A nanobody against a bacterial superoxide dismutase

This site on a bacterial superoxide dismutase asks a binder to cover exposed aromatic rings while accommodating charges of both signs. Tryptophans lie near basic and acidic side chains, so a group that complements one neighbour may repel the next. All structures here were predictions, and every judgement of binding was computed from them, not measured.

Target sequence: MYRVIEMYGDYEPWWFIEGWEEDVIMSQSFDKYYDALKYYKSCWFELEKKNPLYKSRSDLMTIFWDPADKRWCDECDEYLQQYHSLALLQDEQVIPDEKLRPGYEKQTGQEKHRSCRMKWR

Starting nanobody sequence: QVQLQESGGGLVQPGGSLRLSCAASGLTIRNYILSWYRQAPGKERELVATTDPFGDDTQYADSVKGRFTISRDNAKNTVSLQMNSLKPEDTAVYYCNLLYNVLGQRSEYWGQGTQVTVSS

Folding the sequences together gives this model.
């Protein structure tokens, strides 16, 4: 069972911060890996059209963001970068090593954003 | 049964180096978020370094950035913290932490801690 999820919120998808499921805005399940992968790629190109920056990983997770899309965080006393994110999961887990896609690894720019991960306890 | 065993702590002079290691048994660390926390006397525990399950996104507290390096070794089932240019303010008990939190399935494990003391 494969699942493609899209999220929007404070965190990169790979942290799975407690309550992360509330950030999910789309979820689609597939029996076949290549059907899930085709759907992942379709969503990827749509998000690329809407966001100037991305970081795409070989484990089929991507963050997309616009530097202007920030939200004030009272508990952090700073603005937090907002991310649109995609992930392809297998059996409710990150994909196994044999399914890594090195050709998907790419990113725009060299901007580094400190995620709220360091503020979370 | 899951066990996390830290090692590598000790007494070191300012400017010195230590390498902490956390060996896991009873689970495979792949798919876990790996972290090092520390707690100095009279202070709250703080996140020092963390790395995502793929090992691609690594974050450090500002006070240790450039001096400390977290690393994961899935084959040896260990997470490590290389600590260079140590300062007295790095004195604390250091804990390794493993976290898995996917689709409402949460598992979190803590080591027992290893003391690091930086003093002349």

Residues are numbered sequentially along each chain, not by an antibody scheme. Each mutant carried one substitution in the nanobody, made on the best design so far and compared with it.

1. Asp57 to Tyr changed a CDR2 residue that lay against the target's Trp14 and Trp15, hydrogen-bonded to Trp14 and sat near the like-charged Glu12. The mutant ranked far lower. No reliable binding mode emerged, so its contacts were unknown, but a bulky ring may not have fitted where the small carboxylate did.

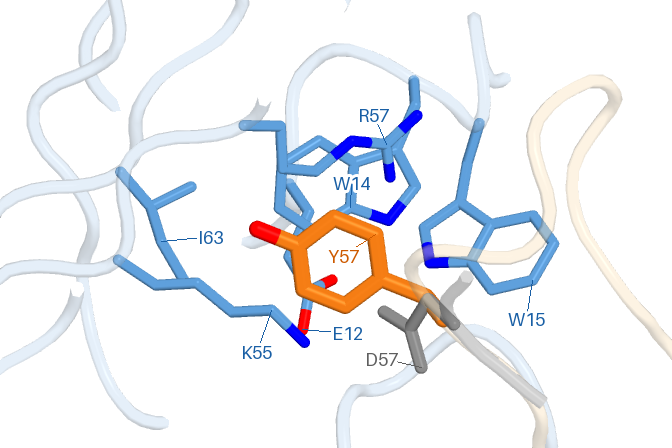
Asp57 to Tyr overlaid on the earlier design's pose, with the old side chain gray, the new one orange and target residues, including Glu12, Trp14 and Trp15, blue. Each close-up shows one of several predicted models, with close polar atoms joined by dashes; a bond that most other predictions lack is treated as absent in the text.

2. Asp56 to Asn neutralized a CDR2 residue that formed salt bridges with the target's Lys55 and Arg57, with Glu105 nearby. The substitution was predicted to be severely damaging, and the complex could not be placed with confidence. An amide keeps nearly the same shape, so the missing charge was the likely cause.

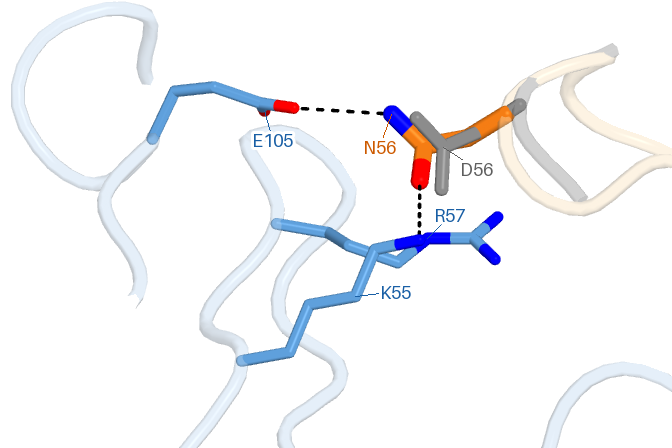
Asp56 to Asn with target Lys55, Arg57 and Glu105.

3. Asp57 to Glu lengthened the acid beside the target's Trp14 and Trp15 by one methylene. The modelled interaction became much weaker, with no dependable pose. Charge alone was evidently insufficient, and the carboxylate probably had to sit at aspartate's distance from the backbone.

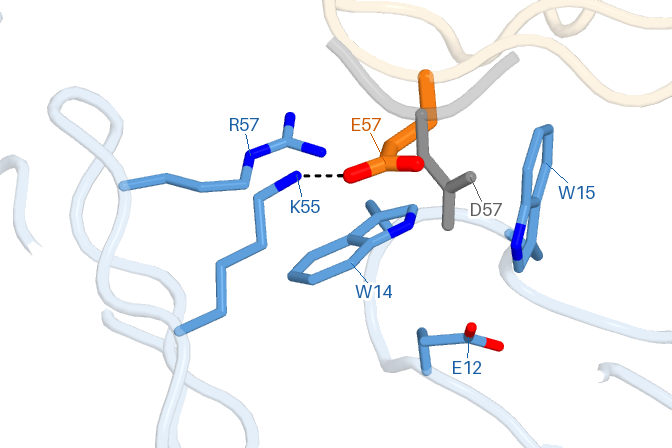
Asp57 to Glu with target Glu12, Trp14, Trp15, Lys55 and Arg57.

4. Asp52 to Met replaced a CDR2 acid that rested on the target's Trp14 and Trp15 and paired with its Arg57. This was predicted to be very harmful, and the docking was left uncertain. Methionine often suits aromatic surfaces, but it could not have supplied the ion pair.

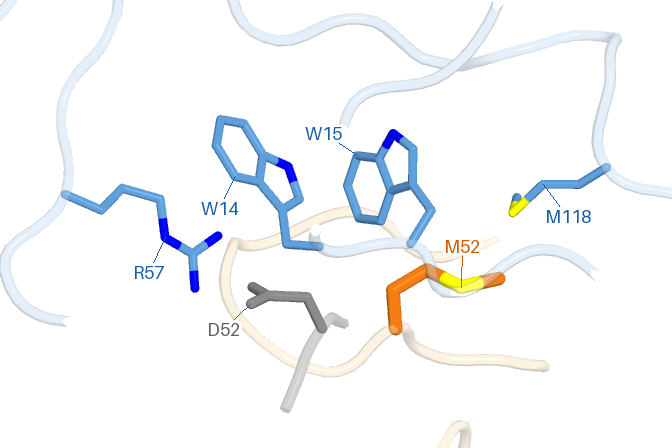
Asp52 to Met with target Trp14, Trp15, Arg57 and Met118.

5. Leu99 to Phe altered a CDR3 residue that had no consistent contact with the target. The modelled interaction grew stronger, and this became the best design so far. The ring packed against the target's Arg121, plausibly through the attraction between an aromatic face and a guanidinium group. Elsewhere, the nanobody's Asp57 and Gln59 gained hydrogen bonds to Trp15 and His113, and its Leu103 reached Leu89, while its Asp62 and Gly104 lost their links to Arg114 and Glu21. The benefit may therefore have come partly from a resettling of the interface.

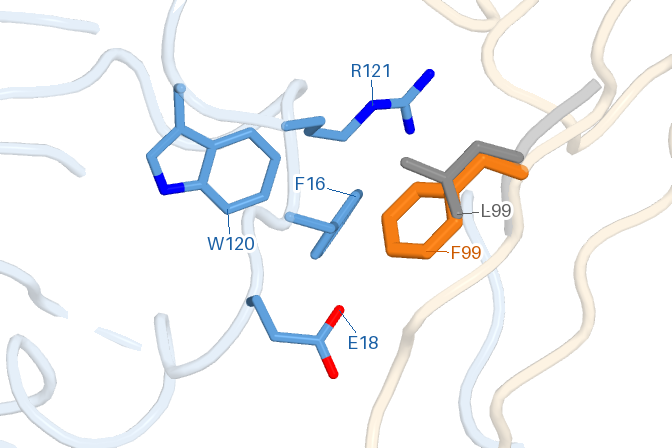
Leu99 to Phe with target Phe16, Glu18, Trp120 and Arg121.

6. Phe99 to Pro exchanged the ring lying on the target's Arg121 for a residue that constrains the backbone. The mutant ranked far lower and had no trustworthy pose. Since leucine had served here without a steady contact, proline probably did more than remove packing, perhaps distorting the base of CDR3.

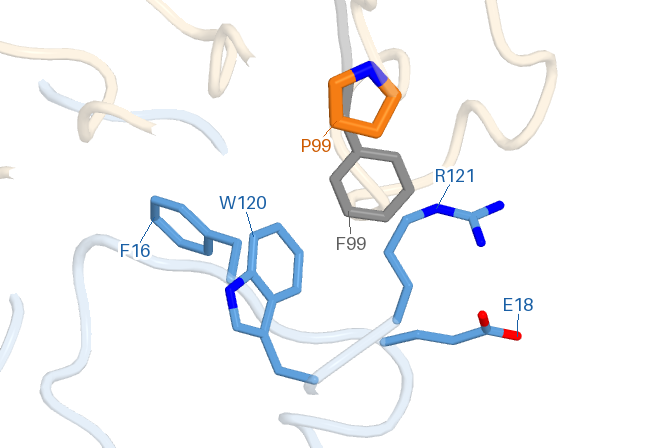
Phe99 to Pro with target Phe16, Glu18, Trp120 and Arg121.

7. Asp52 to Asn put an amide in place of the acid that touched the target's Trp14, Trp15 and Arg57. Despite the similar shape, the change was predicted to be highly damaging, and no convincing complex formed. As with methionine, the loss of charge opposite Arg57 was the simplest explanation.

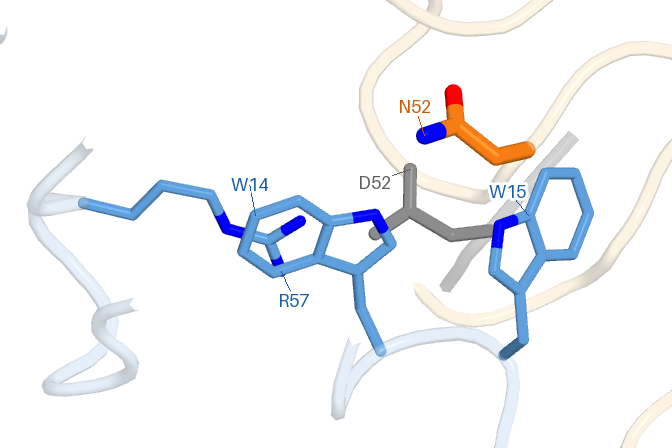
Asp52 to Asn with target Trp14, Trp15 and Arg57.

8. Phe54 to Leu reduced a CDR2 side chain that packed against the target's Arg57, Asp59 and Leu100. The substitution was predicted to be advantageous and was carried forward alongside Phe99. Leucine kept the same partners, while the nanobody's Thr50 gained packing on Trp120, its Arg30 gained packing on Asp97, and its Glu108 formed a salt bridge with Arg121. The local contacts did not explain the gain, although a smaller side chain may have let the surfaces seat better.

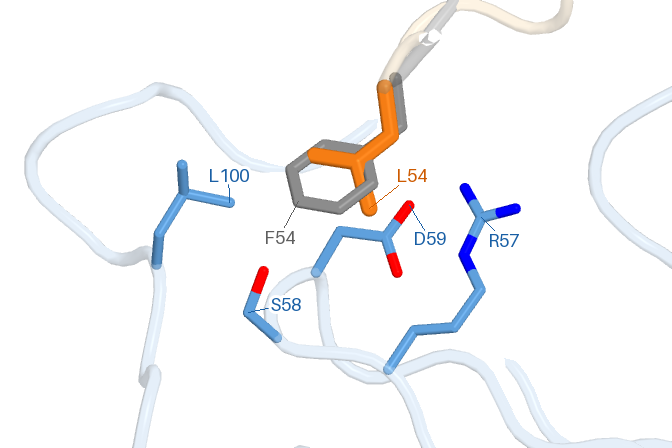
Phe54 to Leu with target Arg57, Ser58, Asp59 and Leu100.

9. Asp56 to Trp placed a large ring at the position that paired with the target's Lys55 and Arg57. The modelled interaction weakened sharply. The indole lay against Arg57, Asp59 and Leu100, and the nanobody's Leu54 shifted from Arg57 to Val94. Together with the asparagine mutant, this suggested that neither similar shape nor added packing could replace the salt bridges.

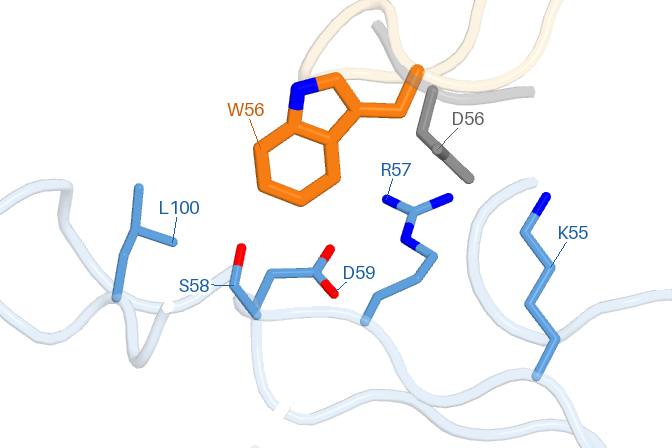
Asp56 to Trp with target Lys55, Arg57, Asp59 and Leu100.

10. Asp52 to Ser shortened and neutralized the residue that met the target's Trp14, Trp15 and Arg57, close to the like-charged Asp59. The design ranked far lower. Serine touched only Trp15, and the nanobody's Asn31 and Leu54 lost their contacts with Gln93 and Leu100. Any relief from repulsion by Asp59 was apparently worth less than the pairing with Arg57.

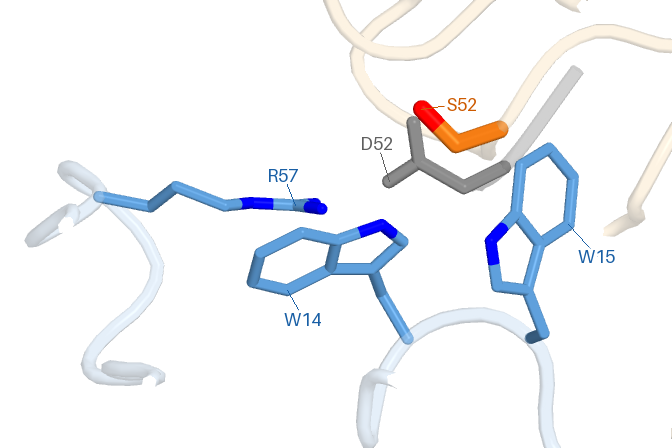
Asp52 to Ser with target Trp14, Trp15 and Arg57.

11. Asp52 to Met was tried again, now with Phe99 and Leu54 present and the aspartate still bridging to the target's Arg57 beside Trp14 and Trp15. It was again predicted to be very harmful, with no credible binding mode. The gains made elsewhere did not appear to lessen the need for this acid.

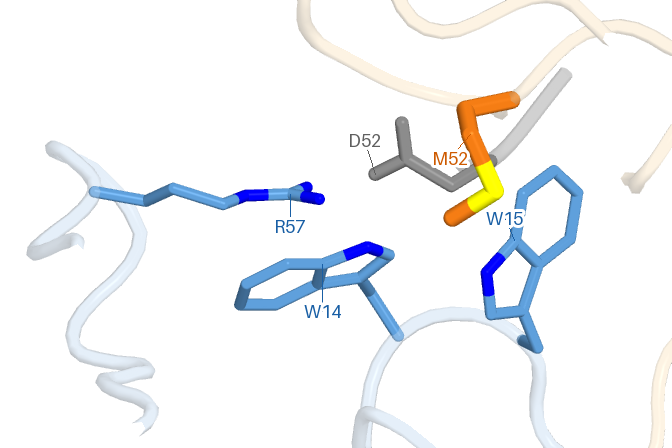
Asp52 to Met in the later design, with target Trp14, Trp15 and Arg57.

12. Asn97 to Glu introduced a charge at the base of CDR3, where the amide hydrogen-bonded to the target's Arg121. The change was predicted to be tolerated but ranked about the same, so Asn97 was kept. Glutamate formed a salt bridge with Arg121, while the nanobody's Asn101 lost packing on Phe16. Glu108 of the nanobody already paired with that arginine, which may have left little for another acid to add.

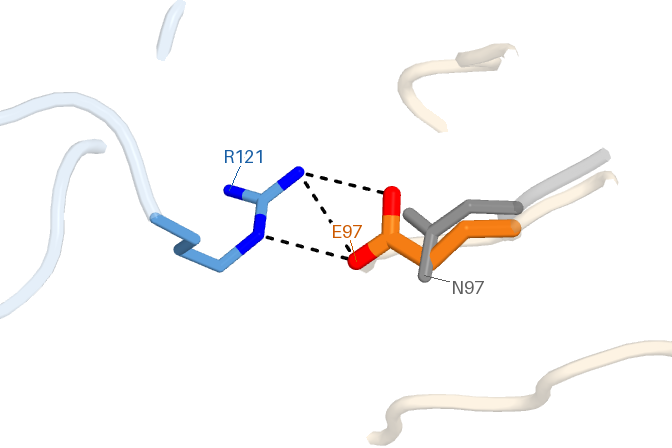
Asn97 to Glu with target Arg121.

13. Asn31 to Leu made a CDR1 residue nonpolar where it had hydrogen-bonded to the target's Gln93 and rested on Val94. The modelled interaction became weaker. Leucine only grazed those residues, and the nanobody's Val102 lost contact with Glu92. A hydrogen bond seemed to have been given up with no useful packing in return.

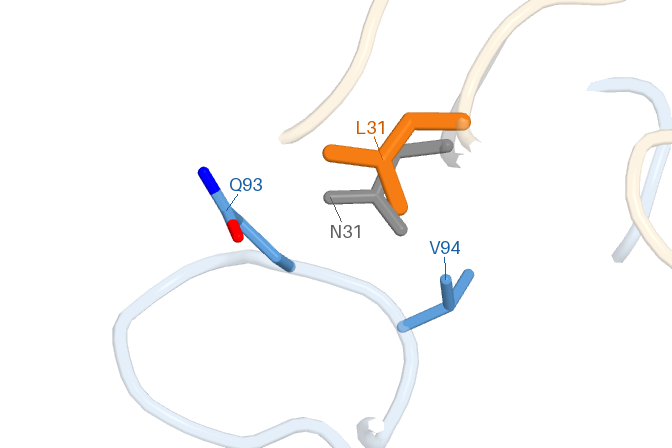
Asn31 to Leu with target Gln93 and Val94.

14. Arg30 to Lys changed the CDR1 cation that formed a salt bridge with the target's Asp97 and hydrogen-bonded to the backbone of Ile95. This mutant ranked lower. Lysine kept the salt bridge but not the backbone bond, and the nanobody's Asn97 and Glu108 lost their links to Arg121. Arginine's broad guanidinium group was probably better able to engage an acid and a backbone carbonyl at once.

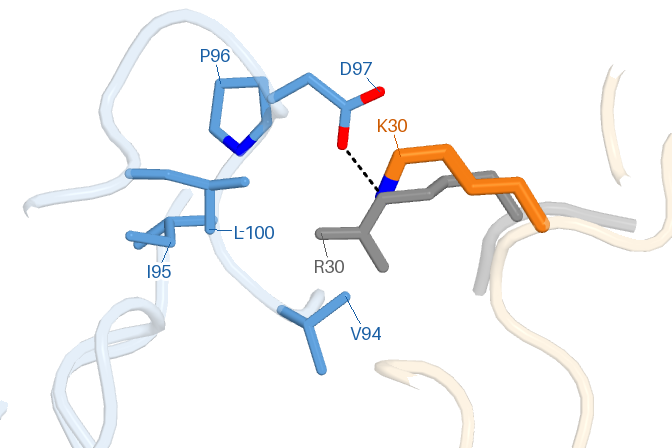
Arg30 to Lys with target Ile95, Pro96 and Asp97.

15. Arg30 to Ser left a short hydroxyl side chain where arginine had reached the target's Ile95 and Asp97. The substitution was predicted to be harmful. Serine made no lasting contact, presumably for lack of both length and charge, and the nanobody's Thr50 came away from Trp120.

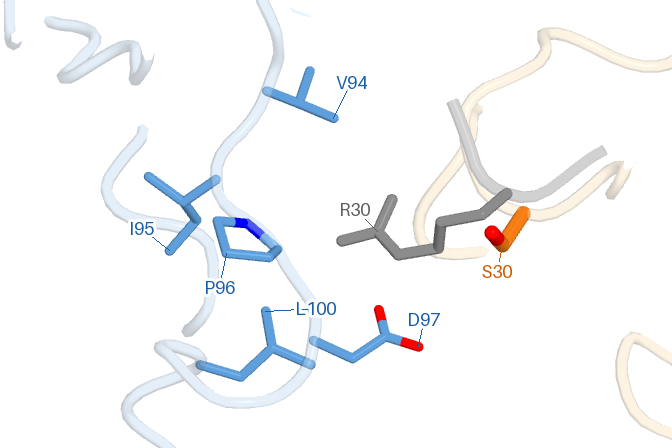
Arg30 to Ser with target Ile95, Pro96 and Asp97.

16. Arg30 to Val set a branched hydrocarbon in place of the same partner of the target's Ile95 and Asp97. Here the modelled interaction was much weaker. Valine merely brushed Asp97 and could offer it no polar group. The contacts did not explain why it fared worse than serine, though a nonpolar group beside a carboxylate may have carried an extra cost.

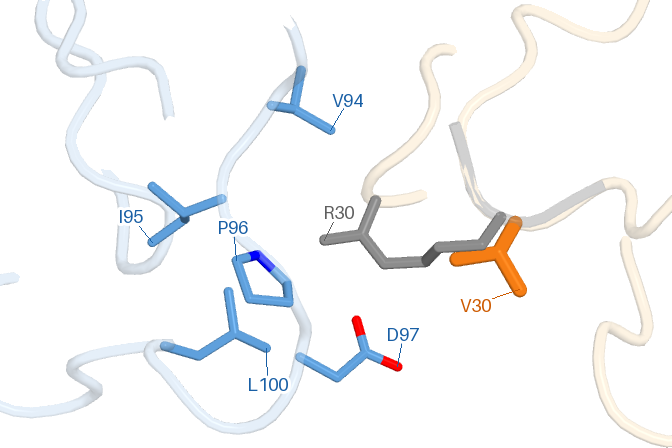
Arg30 to Val with target Val94, Ile95 and Asp97.

17. Asp57 to Asn removed the charge from a residue that by then hydrogen-bonded to the target's Trp14 and Trp15 and lay near its Glu12 and Glu111. The change was predicted to be severely damaging. Asparagine hydrogen-bonded to the target's Trp14, Arg57 and Glu111, but the bond to Trp15 disappeared, as did the salt bridge from the nanobody's Asp56 to Arg57. Taken with the tyrosine and glutamate mutants, this suggested that both the charge and the length of aspartate mattered, despite the acids nearby.

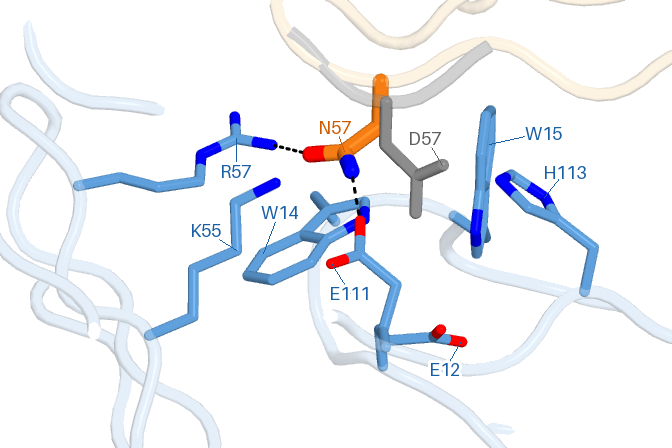
Asp57 to Asn with target Glu12, Trp14, Trp15, Arg57 and Glu111.

18. Thr50 to Tyr enlarged a CDR2 residue that packed against the target's Trp15 and Trp120. The mutant ranked lower. Tyrosine stayed on Trp15 but met Arg117 and Met118 instead of Trp120, and the nanobody's Asp57 lost its hydrogen bond to Trp15. The larger ring probably disturbed the fit around the tryptophans.

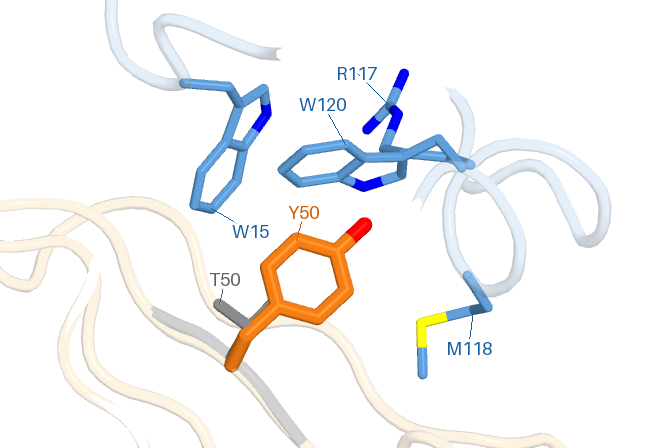
Thr50 to Tyr with target Trp15, Arg117, Met118 and Trp120.

The best design overall was mutant 8, which combined Leu99 to Phe with Phe54 to Leu. It ranked far higher than the starting nanobody, and its interface was predicted with confidence.

Final nanobody sequence: QVQLQESGGGLVQPGGSLRLSCAASGLTIRNYILSWYRQAPGKERELVATTDPLGDDTQYADSVKGRFTISRDNAKNTVSLQMNSLKPEDTAVYYCNLFYNVLGQRSEYWGQGTQVTVSS

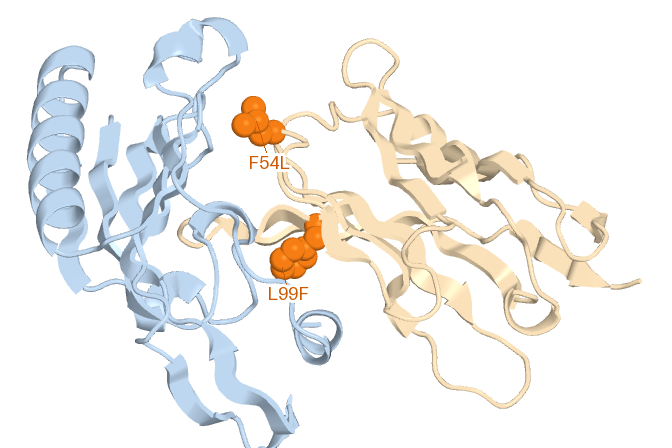
The final complex, with the target pale blue, the nanobody pale orange and the side chains that differ from the start shown as orange spheres.

The predictions favored, above all, aspartates at nanobody positions 52, 56 and 57, facing the target's Trp14, Trp15, Lys55 and Arg57. Every replacement tried there was predicted to be very harmful, including the closely similar asparagine. In CDR1, they favored arginine at position 30 for the target's Asp97 and Ile95 backbone, and a polar amide at 31 for its Gln93.

Packing called for a different size at each position: a small threonine at 50 against the target's Trp15 and Trp120, leucine in preference to phenylalanine at 54, and an aromatic ring at 99 against its Arg121. Position 97 accepted either asparagine or glutamate. The predictions argued against neutralizing the CDR2 acids, lengthening Asp57, trading polar contacts for hydrophobic bulk, enlarging position 50 and putting proline at 99.